# A nanobody against an Acinetobacter protein, one replacement at a time

Our target is an Acinetobacter protein containing a bacterial spore germination immunoglobulin-like domain: MMNKNISIILSCIALMMGCSKGYKIEPNELPNARVGQPYHQSLIITGGKVVDKYFHLKTDLPNDVGVVIEPSNELDGYNNINIKGTPKYSGNFSIEISTGFYGKGDDELSKTYDFIISE

Our starting binder is this nanobody: QVQLVESGGGSVQAGGSLRLSCAASGYISSIAGFAWFRQAPGKGDERVAVIRTDDGRTNYADSVKGRFTISQDNAKNTVYLQMNSLKPEDTALYYCASWPAVNIAYFKLNWGQGTQVTVSS

In silico complex, binder last:
Amino acid sequence: MMNKNISIILSCIALMMGCSKGYKIEPNELPNARVGQPYHQSLIITGGKVVDKYFHLKTDLPNDVGVVIEPSNELDGYNNINIKGTPKYSGNFSIEISTGFYGKGDDELSKTYDFIISE
Amino acid sequence: QVQLVESGGGSVQAGGSLRLSCAASGYISSIAGFAWFRQAPGKGDERVAVIRTDDGRTNYADSVKGRFTISQDNAKNTVYLQMNSLKPEDTALYYCASWPAVNIAYFKLNWGQGTQVTVSS
């Protein structure tokens, strides 16, 4: 359980180069996808083991767009997440991830990606 | 929403067996899978078994492989954890979780309250 309620460190879109407690999610930005082209991008969270109870993912990516977001292996938890599929139409979407960690520190990670599918 | 209620915990001697149940209610059609977790005193959560509702595929932590079996009933609203050849290190609070289908707008695990398993030497 987190014992500190003073600052929840909001991750920013800008490069946060090693100034935090070592929690990172990469890549910093998502490569654009293109309609009709297979897409596969992993999101890798490092610096600590994600606490399953605090892991949240929110997106406006439509169910029918042809791209899904899922953990690489449900047994291994949410340190590795895949965005994959072949988009059927274009659009600008967002993917928001927030989580806490086991181990040192009480900080949380929060990251919002722009996910752009071009024609 | 989804509610999860665990049962079947208790005390057993090493080498014994227990069967845990996790009953799901609410919007169970939104569930894409279930997991059993355990938390031993002084340790973090360990994900011990998972089952997908769509194809029944399972996976297990190495520490329980060959001894524990996750399964689900025909209506897909109850999952079980059959625990055989129990060891004192299996002593923990066991609880289940479910996750939604990947195509919903908000992904968050749903959690039960847990059932205690105690294995004595």

We number each chain sequentially, without an antibody numbering scheme. Every structure and binding outcome here is a model's prediction, not a measurement.

Let's begin with the site. The binder's CDR3 loop runs along the target's strand from F55 to T59, making backbone hydrogen bonds. Nearby, helical turns of the target present the acidic D52 and E74, which form salt bridges with the binder's framework R47 and CDR2 R52, respectively. We compare each trial with the reference, the best design so far.

## Trial 1: L109F

We start in CDR3, where L109 rests against the target's D52 and Y78. With L109F, the complex is predicted to hold about as before. Phenylalanine touches the same residues, so extra hydrophobic bulk seems to add little. We keep leucine.

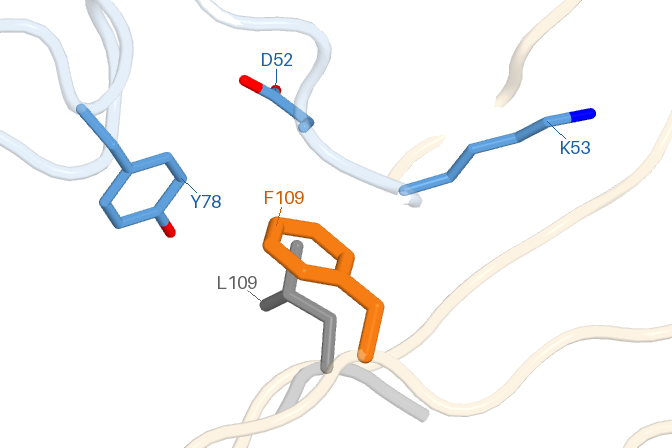
L109F, with the old side chain in gray, the new in orange, and target residues D52, K53 and Y78 in blue. Only one of the repeated predictions is pictured each time, with dashes for its possible hydrogen bonds; the text counts only contacts that most of the models share.

## Trial 2: R52M

In CDR2, R52 makes that salt bridge to the target's E74. For R52M, we compute weaker binding. The variant cannot be placed reliably on the target, but the lost charge is a plausible cause.

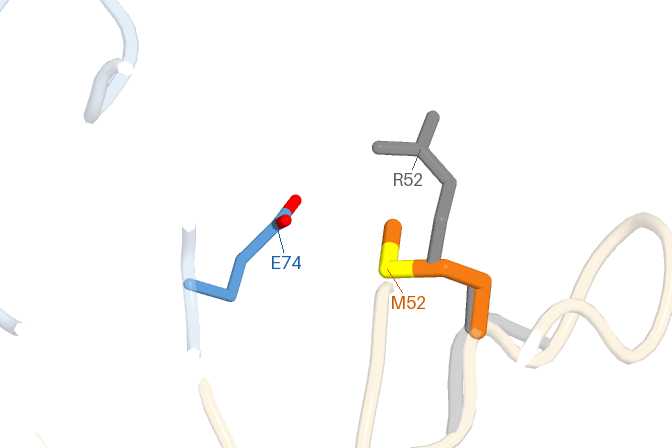
R52M, laid onto the reference pose beside target E74.

## Trial 3: V50F

The binder's V50, also in CDR2, only grazes the target's E74 and L75. The V50F variant is predicted to bind worse. No dependable arrangement emerges, so we can only guess that the ring is too large for this spot.

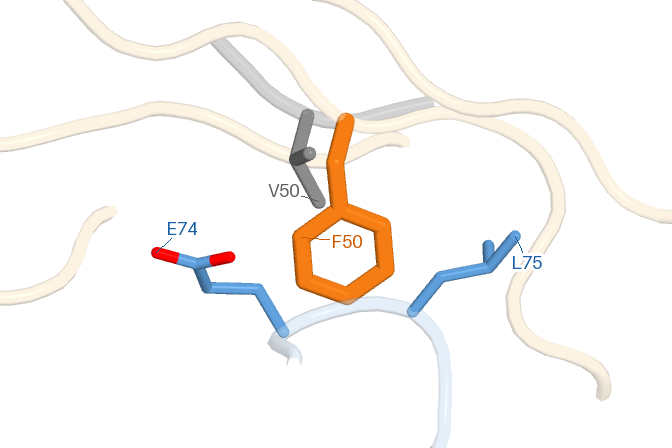
V50F with target residues E74 and L75.

## Trial 4: V102Y

Back in CDR3, V102 has no consistent contact with the target. In simulations, the V102Y variant is predicted to bind more favorably than the reference. Tyrosine lies against the target's I69, E70 and P71 and hydrogen bonds to E74, while the binder's N103 gains contacts with target V68 and I69. The longer side chain probably claims surface that valine cannot reach. We carry V102Y forward.

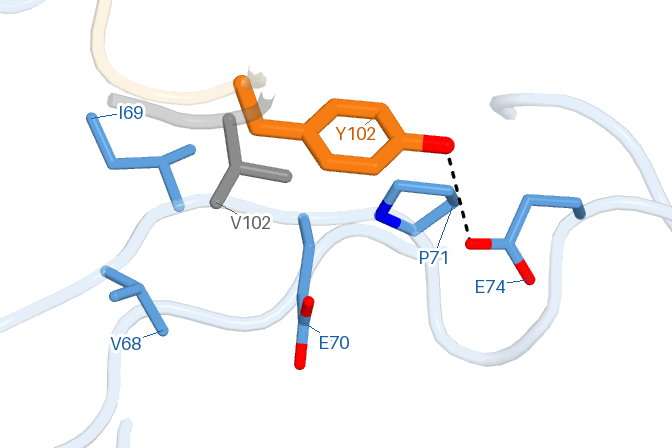
V102Y with target residues V68, I69, E70, P71 and E74.

## Trial 5: F107I

F107 in CDR3 nestles among the target's F55, L57 and Y78, and pairs backbone to backbone with L57. Owing to F107I, the modelled complex weakens. Isoleucine keeps both interactions with L57 but misses the two aromatic residues, and the binder's N103 loses its new contacts. This patch appears to need a broader side chain.

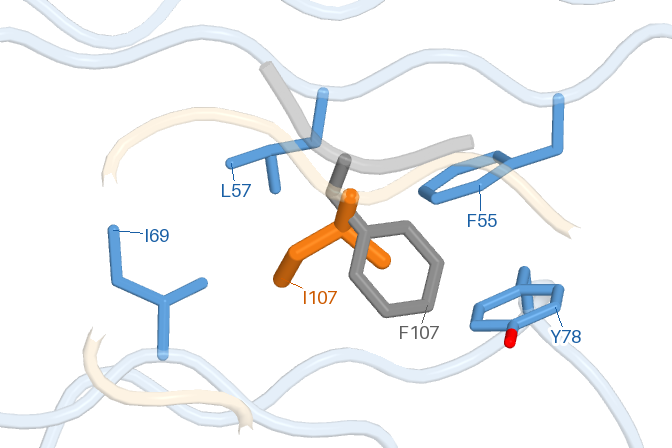
F107I with target residues F55, L57, I69 and Y78.

## Trial 6: N103I

N103, in the same loop, hydrogen bonds to the target's backbone at V67 and I69 and touches V68. Computed binding for N103I is far weaker. Isoleucine merely brushes target L57 and I69, and the binder's Y102 loses touch with target E70 and P71. The amide's hydrogen bonds likely pin down this part of the loop.

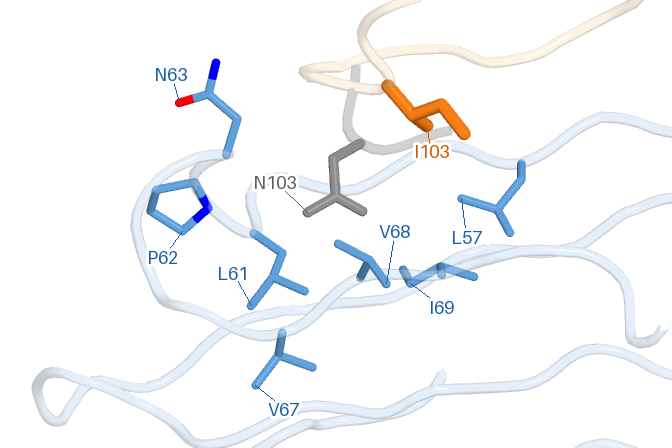
N103I with nearby target residues, including L57, V67, V68 and I69.

## Trial 7: L109K

We return to the binder's L109, beside target D52 and Y78. The L109K variant is predicted to bind better. Lysine retains both contacts, adding a salt bridge to D52 and a hydrogen bond to Y78. Elsewhere, the binder's R52 gains a bridge to target E70. Since phenylalanine makes little difference here, charge is the likely benefit. L109K joins V102Y in the reference.

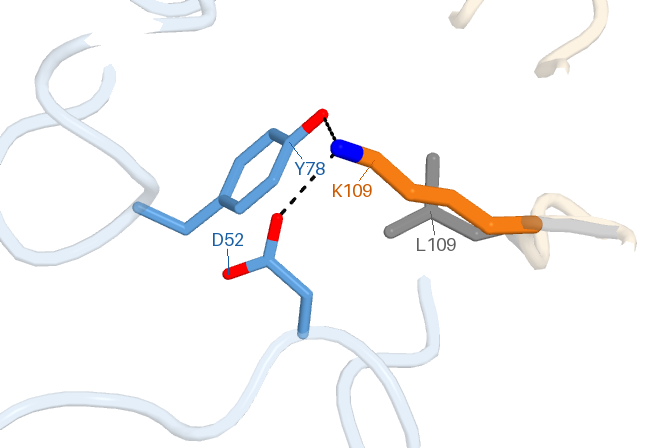
L109K with target residues D52 and Y78.

## Trial 8: R52Q

The binder's R52 now pairs with the target's E70. From simulations of the complex, the R52Q variant is expected to bind less favorably than the reference. Glutamine makes no salt bridge and only skims target E74. Taken with methionine, this suggests that neither length nor polarity substitutes for a positive charge.

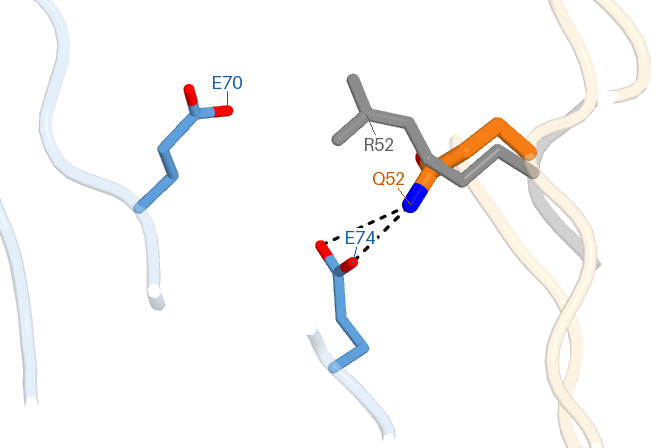
R52Q with target residues E70 and E74.

## Trial 9: Y102I

In our reference, the binder's Y102 contacts target L57, I69, E70 and P71, and hydrogen bonds to E74 and Y78. Owing to Y102I, the complex is predicted to weaken greatly. We get no trustworthy structure, but a short, branched side chain presumably cannot span that surface.

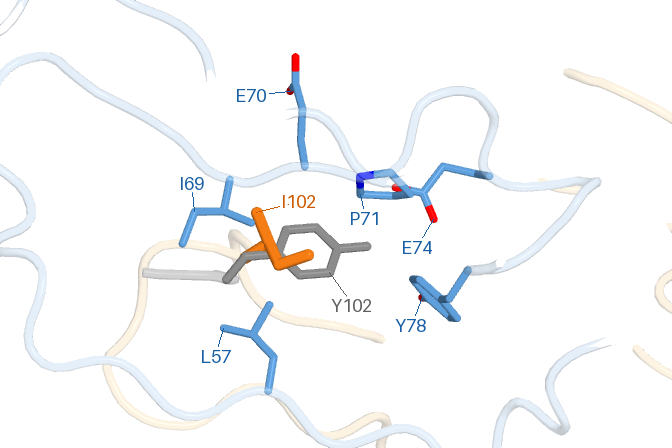
Y102I with target residues L57, I69, E70, P71, E74 and Y78.

## Trial 10: Y102R

The same tyrosine touches two target acids, E70 and E74, so what about arginine? For Y102R, we compute much weaker binding. Its placement is uncertain, leaving no contacts to interpret. Apparently reach and positive charge cannot stand in for the ring and its hydroxyl.

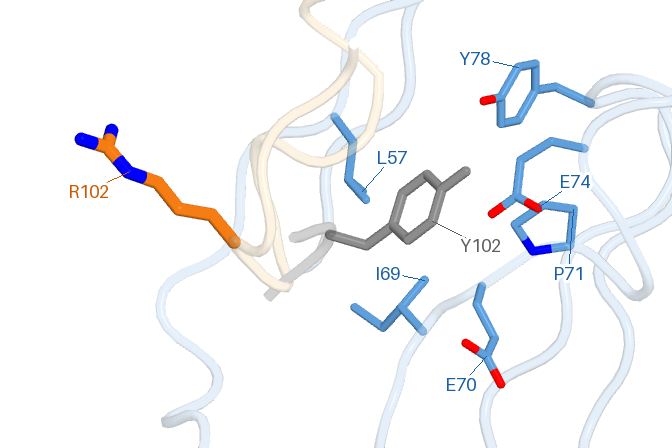
Y102R, laid onto the reference pose among target residues including E70, E74 and Y78.

## Trial 11: Y102V

This replacement restores the original valine where the binder's tyrosine meets target I69, P71 and their neighbors. The Y102V variant is predicted to bind far worse, with no reliable bound arrangement. Even with K109 present, the binder seems to depend on that tyrosine.

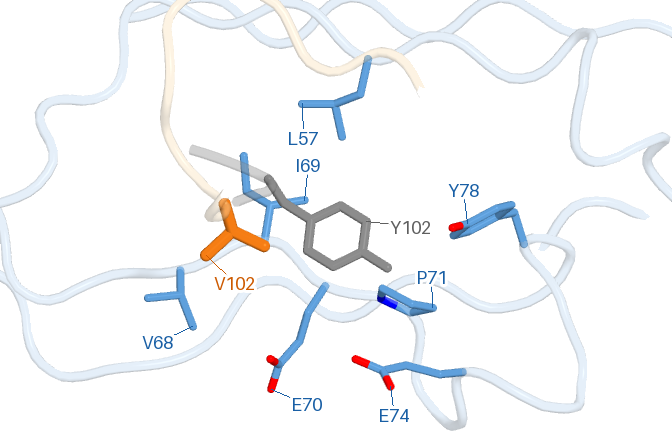
Y102V with target residues including I69, E70, P71 and E74.

## Trial 12: A105Y

A105 in CDR3 shares a backbone hydrogen bond with the target's T59. In simulations, the A105Y variant is predicted to bind about as favorably as the reference. The bond persists and the ring finds no new partner, so this position probably contributes through its main chain. Alanine stays.

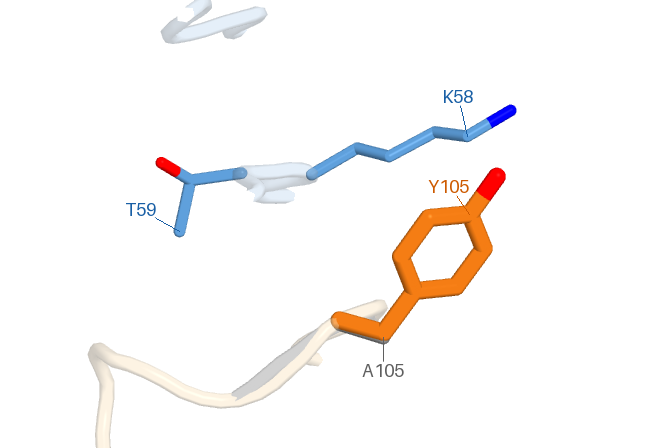
A105Y with target residues K58 and T59.

## Trial 13: N59F

Over in CDR2, N59 sits against the target's N73 and L75. Owing to N59F, the modelled complex weakens sharply. Phenylalanine touches target E74 and L75 instead, and the binder's R47 trades its contacts with target V50 and G77 for a hydrogen bond to the L75 backbone. The bulky ring may disturb its neighbors' fit.

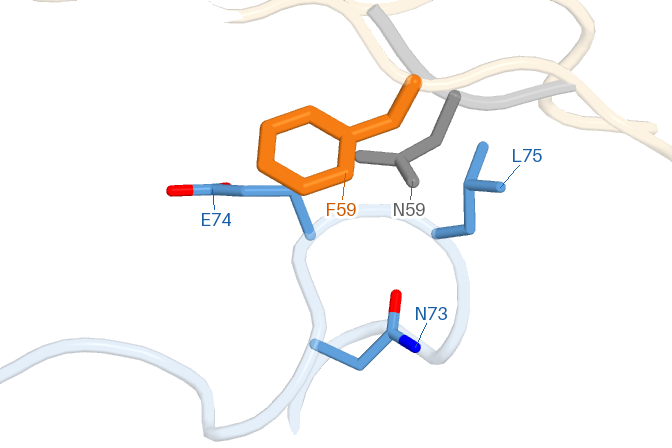
N59F with target residues N73, E74 and L75.

## Trial 14: R52K

Now lysine replaces the binder's R52, the partner of target E70. Computed binding for R52K is essentially unaltered. Lysine forms salt bridges with both E70 and E74 on the target, supporting the idea that charge matters more here than arginine's particular shape. The reference keeps arginine.

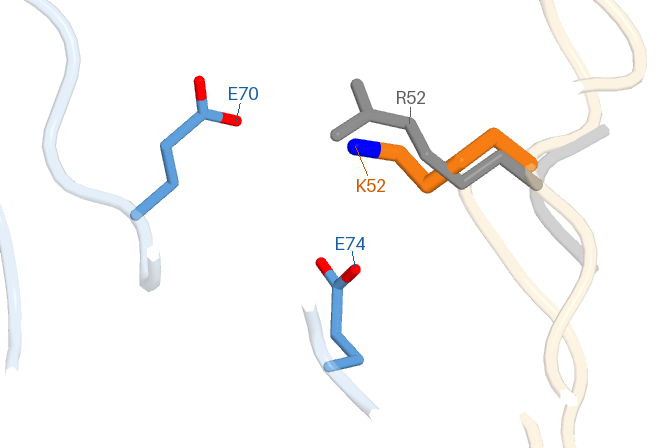
R52K with target residues E70 and E74.

## Trial 15: N59V

Next, valine replaces the binder's N59, beside target N73 and L75. The N59V variant is predicted to bind far worse. Valine touches only L75, and the binder's R52 loses its bridge to target E70. Because a small hydrophobic residue suffers as well as a large one, asparagine's polarity or shape probably matters, beyond size alone.

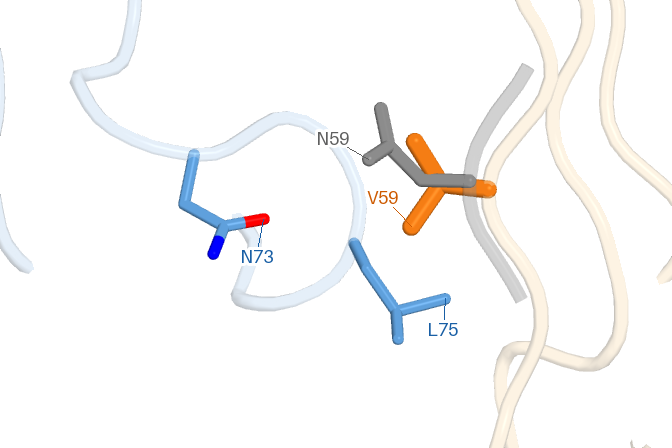
N59V with target residues N73 and L75.

## Trial 16: F107W

In the current reference, the binder's F107 touches target F55 and L57 and keeps its backbone bond to L57. In simulations, the F107W variant is predicted to bind more favorably than the reference. Tryptophan preserves those contacts and also reaches target Y78. The binder's N103 gains a hydrogen bond to the target's P62 backbone, although K109 loses its bond to target Y78. From isoleucine to phenylalanine to tryptophan, a broader surface seems to cover this patch better. We carry F107W forward.

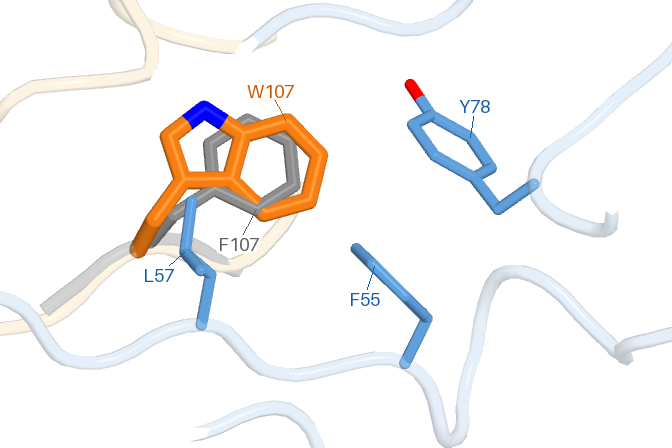
F107W with target residues F55, L57 and Y78.

## Trial 17: Y102M

The binder's Y102 still lies against target L57, I69, E70 and P71, with hydrogen bonds to E74 and Y78. Owing to Y102M, the complex is predicted to weaken greatly. Methionine keeps much of the packing and even reaches target F55 and I81, but the hydrogen bonds vanish. Hydrophobic contact alone appears insufficient.

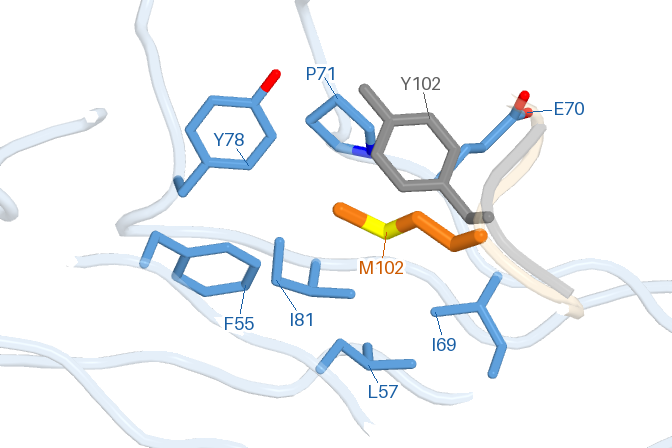
Y102M with target residues including F55, I69, P71, Y78 and I81.

## Trial 18: N103L

The binder's N103 now hydrogen bonds to the target's backbone at P62, V67 and I69, and touches N63. For N103L, we compute far weaker binding. The model offers no convincing placement. Leucine is close to asparagine in size, so, as with isoleucine, the missing amide is the likely explanation.

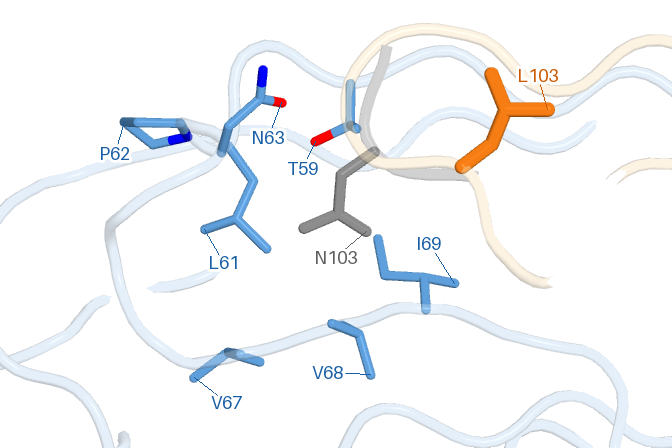
N103L with target residues including P62, N63, V67 and I69.

## The design with V102Y, L109K and F107W

Our best design carries V102Y, L109K and F107W, all in CDR3. It is predicted to bind far better than the starting nanobody, and its interface is modelled with confidence.

Here is its sequence: QVQLVESGGGSVQAGGSLRLSCAASGYISSIAGFAWFRQAPGKGDERVAVIRTDDGRTNYADSVKGRFTISQDNAKNTVYLQMNSLKPEDTALYYCASWPAYNIAYWKKNWGQGTQVTVSS

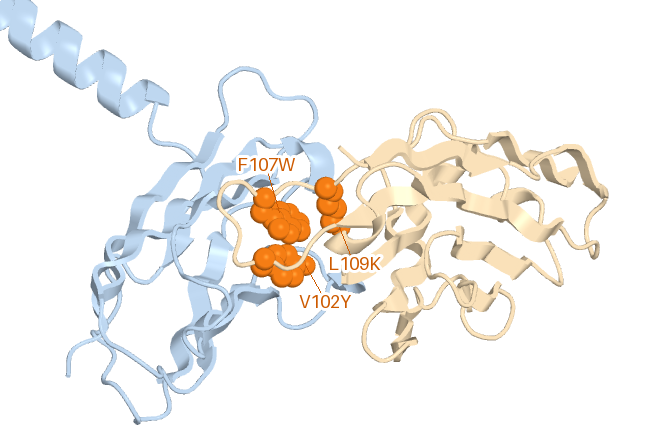
The whole final complex, with the target in pale blue, the binder in pale orange, and the replaced side chains as orange spheres.

So what does this target want from a binder? In CDR3, the predictions favor tyrosine at 102, which packs around the target's I69 to P71 while hydrogen bonding to E74 and Y78. They favor asparagine at 103 to grip the target's backbone, a broad aromatic at 107, with tryptophan the best tried, and lysine at 109 opposite target D52. Position 105 accepts either alanine or tyrosine.

In CDR2, they favor a positive charge at 52, arginine or lysine, facing target E70 and E74, and they favor keeping V50 and N59. The framework's F37, R47 and W111 also gather around target D52, though no trial tests them.

As for what to avoid, the predictions argue against neutral residues at binder position 52, a bulky ring at 50, a smaller aliphatic residue at 107 and, above all, giving up the tyrosine at 102 or making 59 or 103 hydrophobic.